# Designing a nanobody against ribosomal protein bS20

The target is bS20, a protein of the bacterial small ribosomal subunit. Its binding site is almost entirely helical and mixes hydrophobic side chains with charged ones, mostly positive.

Target sequence: MPNIKSAKKRMQLSRDAQARNRAVRSRIRTAIKQVRTAEDLETAEARHRTAVALLDRAARRRLFHPNKVARAKSQLQTFMNEMRASA

Starting nanobody: QVQLQESGGGLVQPGGSLRLSCAASGFTFSESRMYWVRQAPEKGLEWVSTIRADDDKTYYKDSVKGRFTVSRDNAKNTLYLQMNSLKPEDAAQYYCAKLEWDDSSDFGLSTSRGQGTQVTVSS

The predicted pose of the binder on its target:
Amino acid sequence: MPNIKSAKKRMQLSRDAQARNRAVRSRIRTAIKQVRTAEDLETAEARHRTAVALLDRAARRRLFHPNKVARAKSQLQTFMNEMRASA
Amino acid sequence: QVQLQESGGGLVQPGGSLRLSCAASGFTFSESRMYWVRQAPEKGLEWVSTIRADDDKTYYKDSVKGRFTVSRDNAKNTLYLQMNSLKPEDAAQYYCAKLEWDDSSDFGLSTSRGQGTQVTVSS
Repeated sequence: MPNIKSAKKRMQLSRDAQARNRAVRSRIRTAIKQVRTAEDLETAEARHRTAVALLDRAARRRLFHPNKVARAKSQLQTFMNEMRASA
Repeated sequence: QVQLQESGGGLVQPGGSLRLSCAASGFTFSESRMYWVRQAPEKGLEWVSTIRADDDKTYYKDSVKGRFTVSRDNAKNTLYLQMNSLKPEDAAQYYCAKLEWDDSSDFGLSTSRGQGTQVTVSS
């Protein structure tokens, strides 16, 4: 039988990692919302850089599947391209 | 449930024309900002064009301005992309898309798009 103390420790470490991931996800969601609510291009550009930096850091830490990070960056880039065209 | 289906792609010579269509259902199309995006092999999705809902104002990537025209028919729930003077670099899988905020998604952004329609430009 596996060591019960080792299994318990692995479960706690998994829960701690999930809590950290939720906090990082929440921070990324806030940064993305701030890009979408920017009132001018200069503010949107600055907030976009912040959101991309958070996404890239999360990908380097392997907190989310790379496809999810890439999709979010692509969606943001689409919004930024439209914003630049309308400015 | 949002459903989008692109059609009208095909093989065309450089300088030729194609008209893409996107049939939409499962949302209020007439109130939705709609996008055309494209993906060539080994590249990410590239924004091509936007049409707004409230004033039908249109926006284009610089490299397609003057050659492509986005339009919509709200009575038919259909988005169009007229592509003229096609170039080899326009060859891609083309998608119509709806980008929106969705609180249920991981990062708040949600994109709905169809399976796309292939545009091939060759001599």

All structures and outcomes here are computed, and none has been measured. Numbering runs sequentially along each chain, without an antibody scheme. A script makes each candidate by swapping residues in the parent, the best design so far.

## Trp101 to Tyr

Trp101, in the binder's CDR3 loop, rests against target Arg29, Lys33 and Arg36. With Tyr here, the predicted interaction suffers. The candidate has no reliable pose, so a loss of packing by the smaller ring is only a guess.

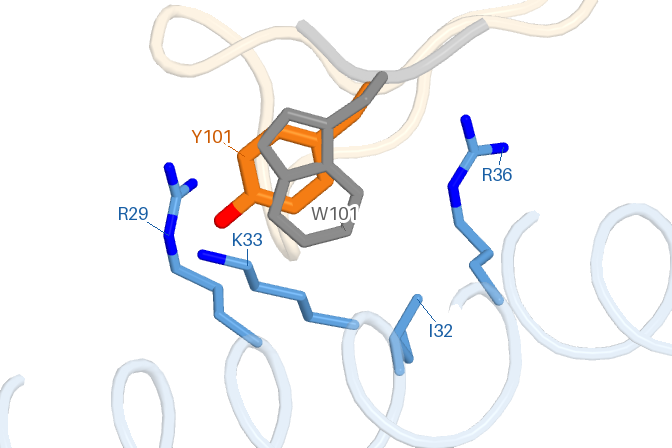
Trp101 to Tyr, with the old side chain gray, the new one orange, and target Arg29, Ile32, Lys33 and Arg36 blue. Dashes in these pictures mark polar contacts in a single prediction; some don't hold up in repeat predictions, and the text doesn't count them.

## Glu31 to Asp and Met34 to Asp

Neither CDR1 residue touches the target consistently. Together, the swaps boost predicted binding, and this candidate becomes the parent. Asp31 forms a salt bridge with target Arg36, while Asp34 makes no lasting contact. Binder Arg33 and Leu99 gain packing on target Phe79, and Leu99 also on Thr78, although binder Tyr35 and Trp47 give up some contacts. The bridge plausibly helps, but neither swap is tested alone.

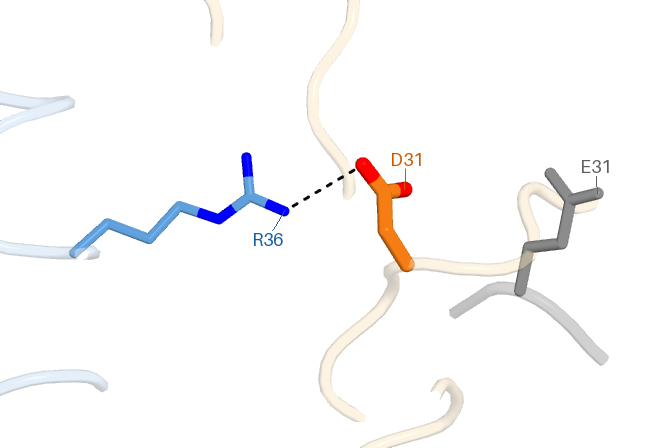
Glu31 to Asp beside target Arg36, with the old binder laid onto the new pose.

## Asp106 to Glu and Phe107 to Arg

In CDR3, Asp106 forms a salt bridge with target Lys68 and contacts Arg25 and Arg29. Phe107 sits among target Ile28, Ile32, Leu55, Phe64, Lys68 and Ala72. All told, this candidate is predicted to bind far more weakly. No dependable pose emerges. Placing a charge in a largely hydrophobic patch is a likely cost, though Glu106 may contribute.

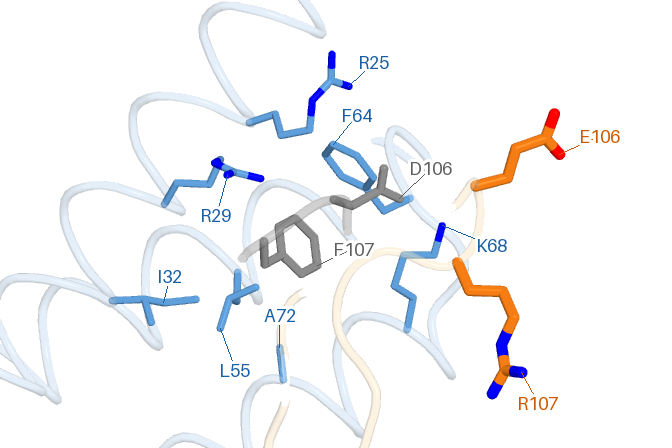
Asp106 to Glu and Phe107 to Arg, laid onto the parent's pose near target Arg25, Leu55, Phe64 and Lys68.

## Tyr59 to Leu and Ser110 to Thr

Tyr59 in CDR2 lies against target Glu82 and Ser86, and Ser110 in CDR3 grazes target Gln75. The modelled interaction suffers. Both new residues keep those contacts and Leu59 adds target Ala85, but binder Leu99 and Leu109 come away from target Phe79. That lost packing may explain the decline, whichever swap causes it.

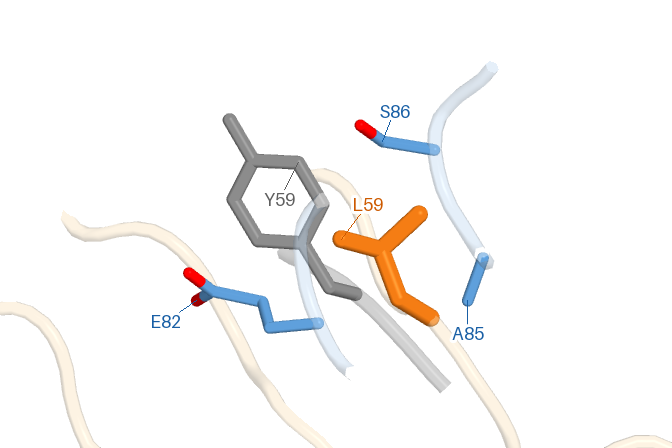
Tyr59 to Leu beside target Glu82, Ala85 and Ser86.

## Arg33 to His and Asp106 to Arg

Binder Arg33, in CDR1, touches target Phe79 and pairs with Glu82, though it lies near the like-charged Arg36. Asp106 pairs with target Lys68. These swaps sharply reduce predicted binding. The candidate cannot be placed with confidence, perhaps because both salt bridges lose their binder partner.

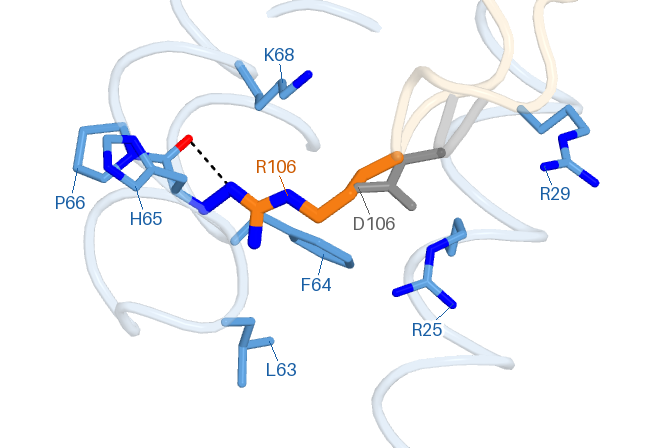
Asp106 to Arg near target Arg25, Arg29, Phe64 and Lys68.

## Asp106 to Arg

Here only Asp106, the partner of target Lys68, changes. The candidate is expected to bind more weakly. Arg106 keeps the backbone hydrogen bond to target Arg29 but brings positive charge close to Arg25 and Lys68, so repulsion probably replaces attraction. The milder loss suggests that His33 adds harm in the previous candidate.

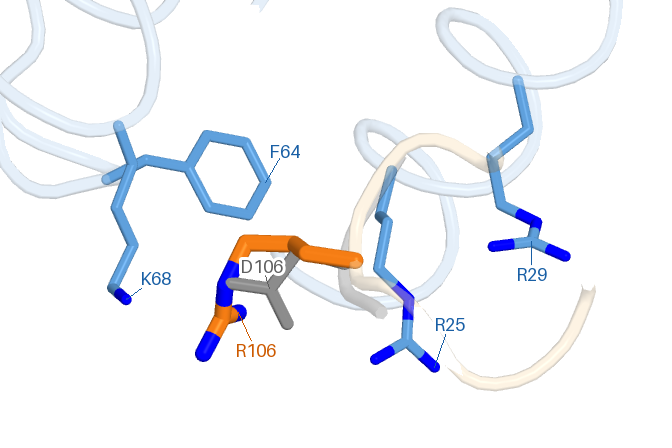
Asp106 to Arg among target Arg25, Arg29, Phe64 and Lys68.

## Trp101 to Glu and Phe107 to Glu

In the parent, Trp101 leans on target Lys33, and Phe107 covers the hydrophobic patch. The predicted interaction suffers greatly, with no trustworthy pose. Acidic side chains might seem suited to a basic target, but charge apparently cannot replace the packing of these two aromatic residues.

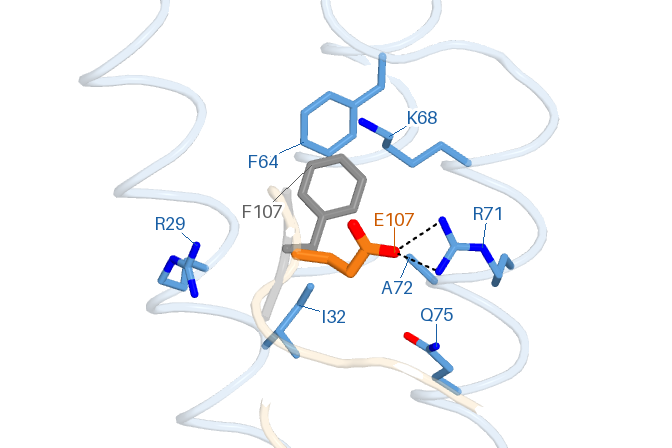
Phe107 to Glu near target Ile32, Phe64, Lys68 and Ala72.

## Asp103 to Tyr and Asp106 to Arg

Asp103, in CDR3, holds target Arg29 through a salt bridge and a backbone hydrogen bond, while Asp106 pairs with target Lys68. In this binder, the swaps greatly reduce computed binding. Tyr103 keeps only the backbone bond, and Arg106 sits against target Arg25. The drop exceeds that of Arg106 alone, suggesting that the charge at 103 matters too.

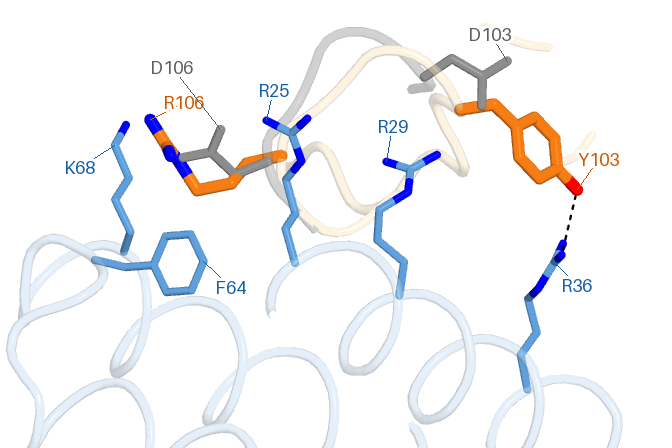
Asp103 to Tyr and Asp106 to Arg near target Arg25, Arg29 and Lys68.

## Phe107 to Tyr and Thr111 to Ser

Phe107 occupies the hydrophobic patch, and Thr111, also in CDR3, hydrogen-bonds to target Gln75. Overall, predicted binding is far weaker, and the pose is uncertain. Burying a tyrosine hydroxyl could be costly, but the loss of threonine's methyl group cannot be ruled out.

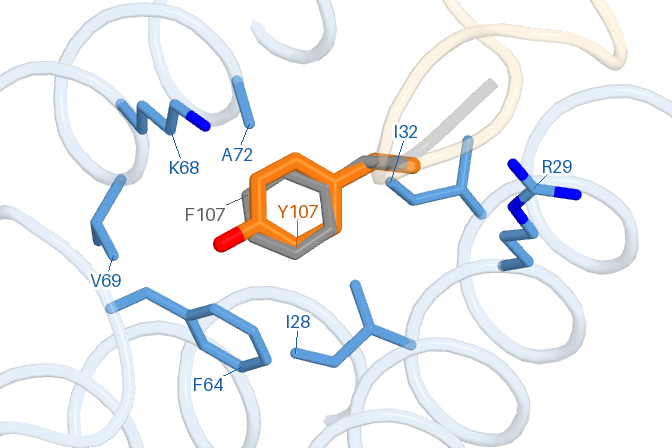
Phe107 to Tyr among target Ile28, Ile32, Phe64 and Ala72.

## Tyr59 to Pro

Tyr59 contacts target Glu82 and Ser86. With Pro, the modelled interaction suffers. Pro59 reaches only target Ala85. Binder Arg52 gains a salt bridge to target Glu82, but binder Asp31 loses its bridge and Leu99 some packing. Proline is small and constrains the backbone, which may shift how the binder sits.

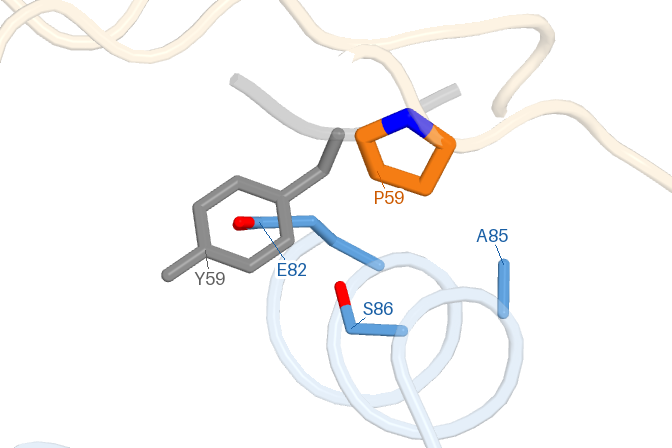
Tyr59 to Pro beside target Glu82, Ala85 and Ser86.

## Asp106 to Thr and Gly108 to Asn

Asp106 bridges to target Lys68, and nearby Gly108 just brushes target Arg29. The swaps reduce predicted binding steeply and leave no reliable pose. Thr removes a complementary charge, and Asn may crowd or strain the loop where glycine fits, so either could be responsible.

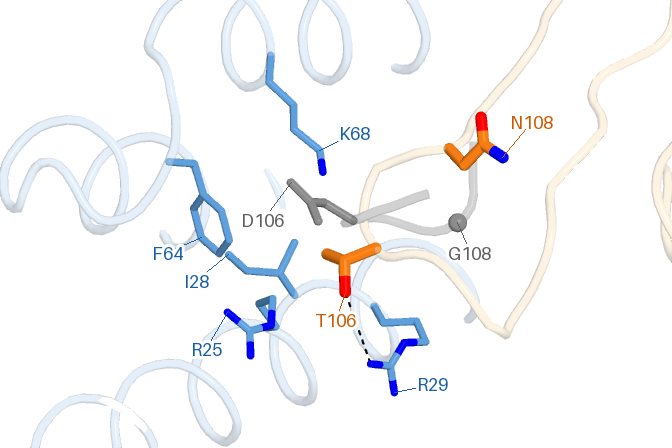
Asp106 to Thr and Gly108 to Asn near target Arg25, Arg29 and Lys68.

## Glu100 to Tyr

Glu100 lies in CDR3 without a persistent target contact. All told, the Tyr variant is predicted to bind more strongly. It becomes the parent, retaining Asp31 and Asp34. Tyr100 makes no steady contact either, and binder Phe107 loses touch with target Ile32, so the contacts do not explain the gain.

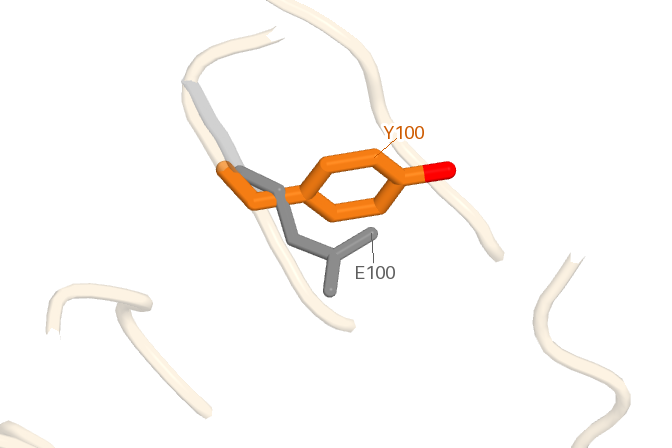
Glu100 to Tyr, with no target residue close enough to draw.

## Ser32 to Thr and Trp101 to Tyr

Binder Ser32, in CDR1, has no regular target contact, while Trp101 now rests on target Arg29 and Lys33. The computed interaction suffers. Thr32 gains no steady contact, and Tyr101 only skims Arg29. Since Tyr101 also fares worse alone, the broader tryptophan ring probably covers these long side chains better.

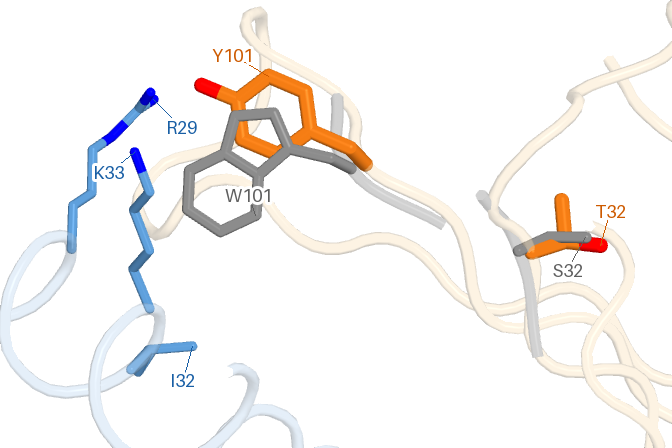
Ser32 to Thr and Trp101 to Tyr, with target Arg29, Ile32 and Lys33.

## Trp101 to Tyr and Thr111 to Phe

Trp101 lies along target Arg29 and Lys33, and Thr111 hydrogen-bonds to target Gln75. This pair greatly reduces predicted binding. Tyr101 trades packing for a hydrogen bond to Arg29, while Phe111 presses against Gln75 without one. The loss is larger than in earlier Tyr101 candidates, which points toward Phe111.

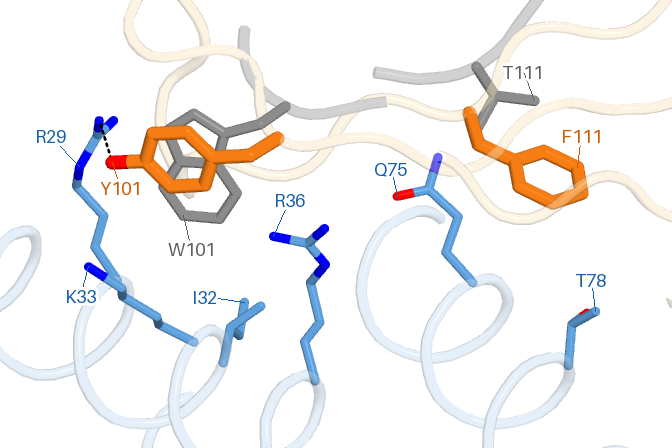
Trp101 to Tyr and Thr111 to Phe near target Arg29, Lys33, Gln75 and Thr78.

## Thr111 to Phe

Thr111, the hydrogen-bond partner of target Gln75, now changes alone. The candidate is expected to bind far more weakly. Phe111 touches Gln75 but lacks a hydroxyl, and binder Leu99 and Leu109 both lose target Phe79. The bulky ring seems to cost both a polar bond and neighbouring packing.

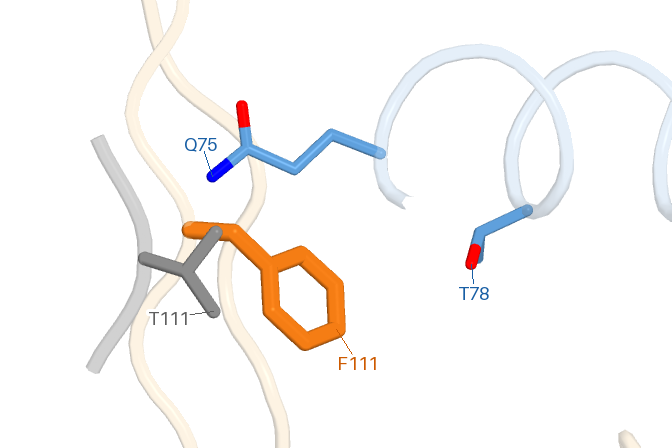
Thr111 to Phe beside target Gln75 and Thr78.

## Leu109 to Gly

Leu109, in CDR3, nestles against target Ile32, Gln75 and Phe79. With Gly, the predicted interaction suffers badly. Gly109 hardly reaches target Arg36 and Gln75, and binder Asp31 loses its salt bridge. Removing the side chain likely leaves a hydrophobic gap and loosens the loop.

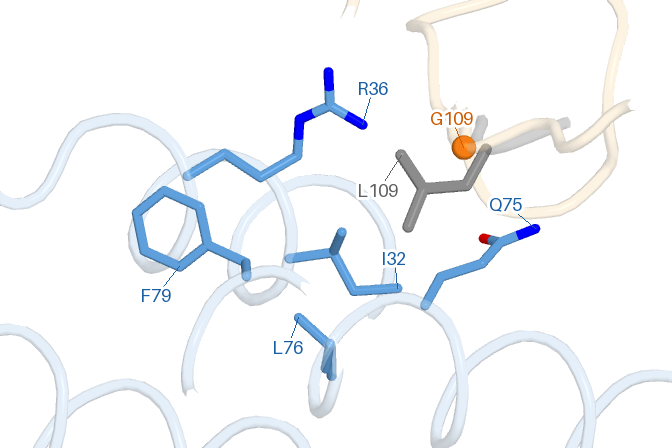
Leu109 to Gly among target Ile32, Arg36, Gln75, Leu76 and Phe79.

## Asp103 to Glu and Thr111 to Phe

Asp103 pairs with target Arg29, and Thr111 bonds to target Gln75. In this binder, the swaps sharply reduce modelled binding. Glu103 preserves the salt bridge and backbone bond, whereas Phe111 again forfeits the hydrogen bond. Phe111 is probably enough to explain the result.

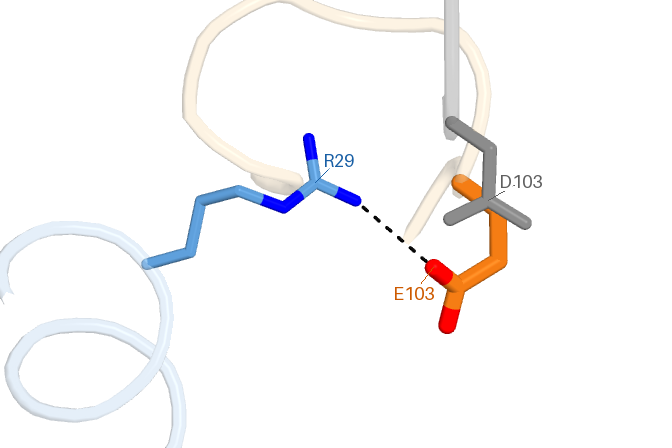
Asp103 to Glu beside target Arg29.

## Lys57 to Ala and Thr111 to Phe

Lys57, in CDR2, has no stable target contact, while Thr111 engages target Gln75. Overall, the candidate is predicted to bind far more weakly. Ala57 adds no contact, and the same leucine packing disappears as with Phe111 alone, making that swap the likely cause.

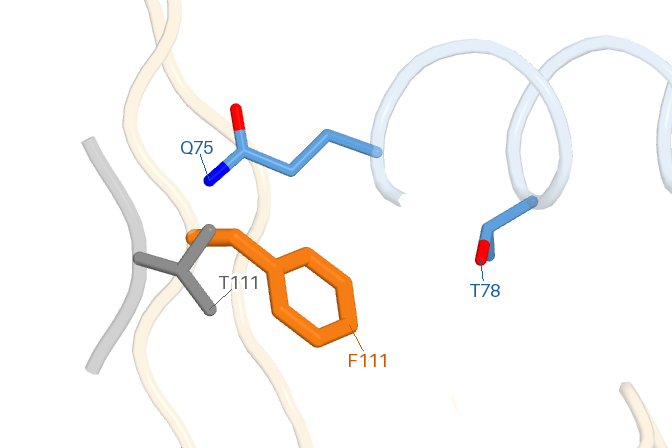
Thr111 to Phe next to target Gln75 and Thr78.

## Trp101 to Tyr and Asp103 to Glu

Both parent residues contact target Arg29, and Trp101 also touches target Lys33. The predicted interaction suffers. Tyr101 only grazes Arg29, and Glu103 keeps the backbone bond without the salt bridge. A looser hold on Arg29 is a plausible cause, though Glu103 can form that bridge when Trp101 is present.

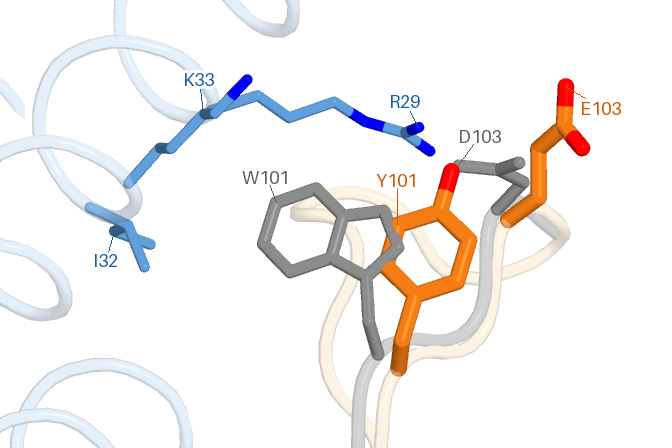
Trp101 to Tyr and Asp103 to Glu near target Arg29, Ile32 and Lys33.

## The resulting design

The best design carries Glu31 to Asp, Met34 to Asp and Glu100 to Tyr. Its predicted binding is far better than that of the starting nanobody, with moderate confidence in the modelled interface.

Final nanobody: QVQLQESGGGLVQPGGSLRLSCAASGFTFSDSRDYWVRQAPEKGLEWVSTIRADDDKTYYKDSVKGRFTVSRDNAKNTLYLQMNSLKPEDAAQYYCAKLYWDDSSDFGLSTSRGQGTQVTVSS

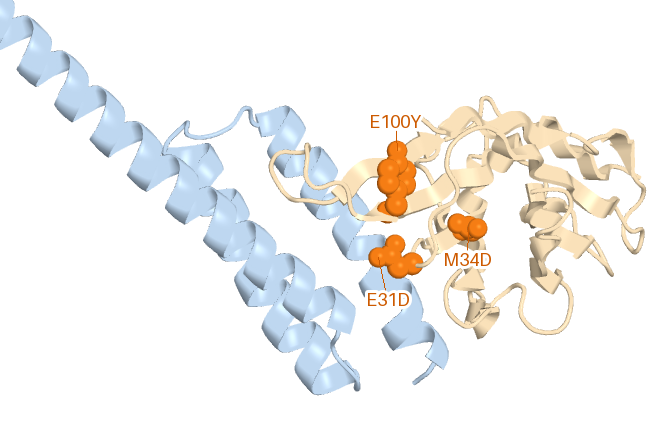
The final complex, with the target pale blue, the binder pale orange and the side chains changed from the start as orange spheres.

## What bS20 wants from a binder

The predictions favor a CDR3 that combines hydrophobic packing with well-placed acids. Binder Phe107 covers the patch around target Ile28, Leu55 and Phe64, binder Leu99 and Leu109 meet target Gln75 and Phe79, and the broad ring of Trp101 lies on target Arg29 and Lys33. Aspartates at binder positions 31, 103 and 106 pair with target Arg36, Arg29 and Lys68, respectively. The acidic target Glu82 suits a positive Arg33 and an aromatic Tyr59, and target Gln75 suits the small, hydrogen-bonding Thr111. Tyr100 is also favored, for reasons the contacts leave open.

The single swaps argue against positive charge at 106, a bulky ring at 111, glycine at 109, proline at 59 and a smaller ring at 101. Charged or more polar replacements for Phe107 also look unfavorable, although each is tested only alongside another swap.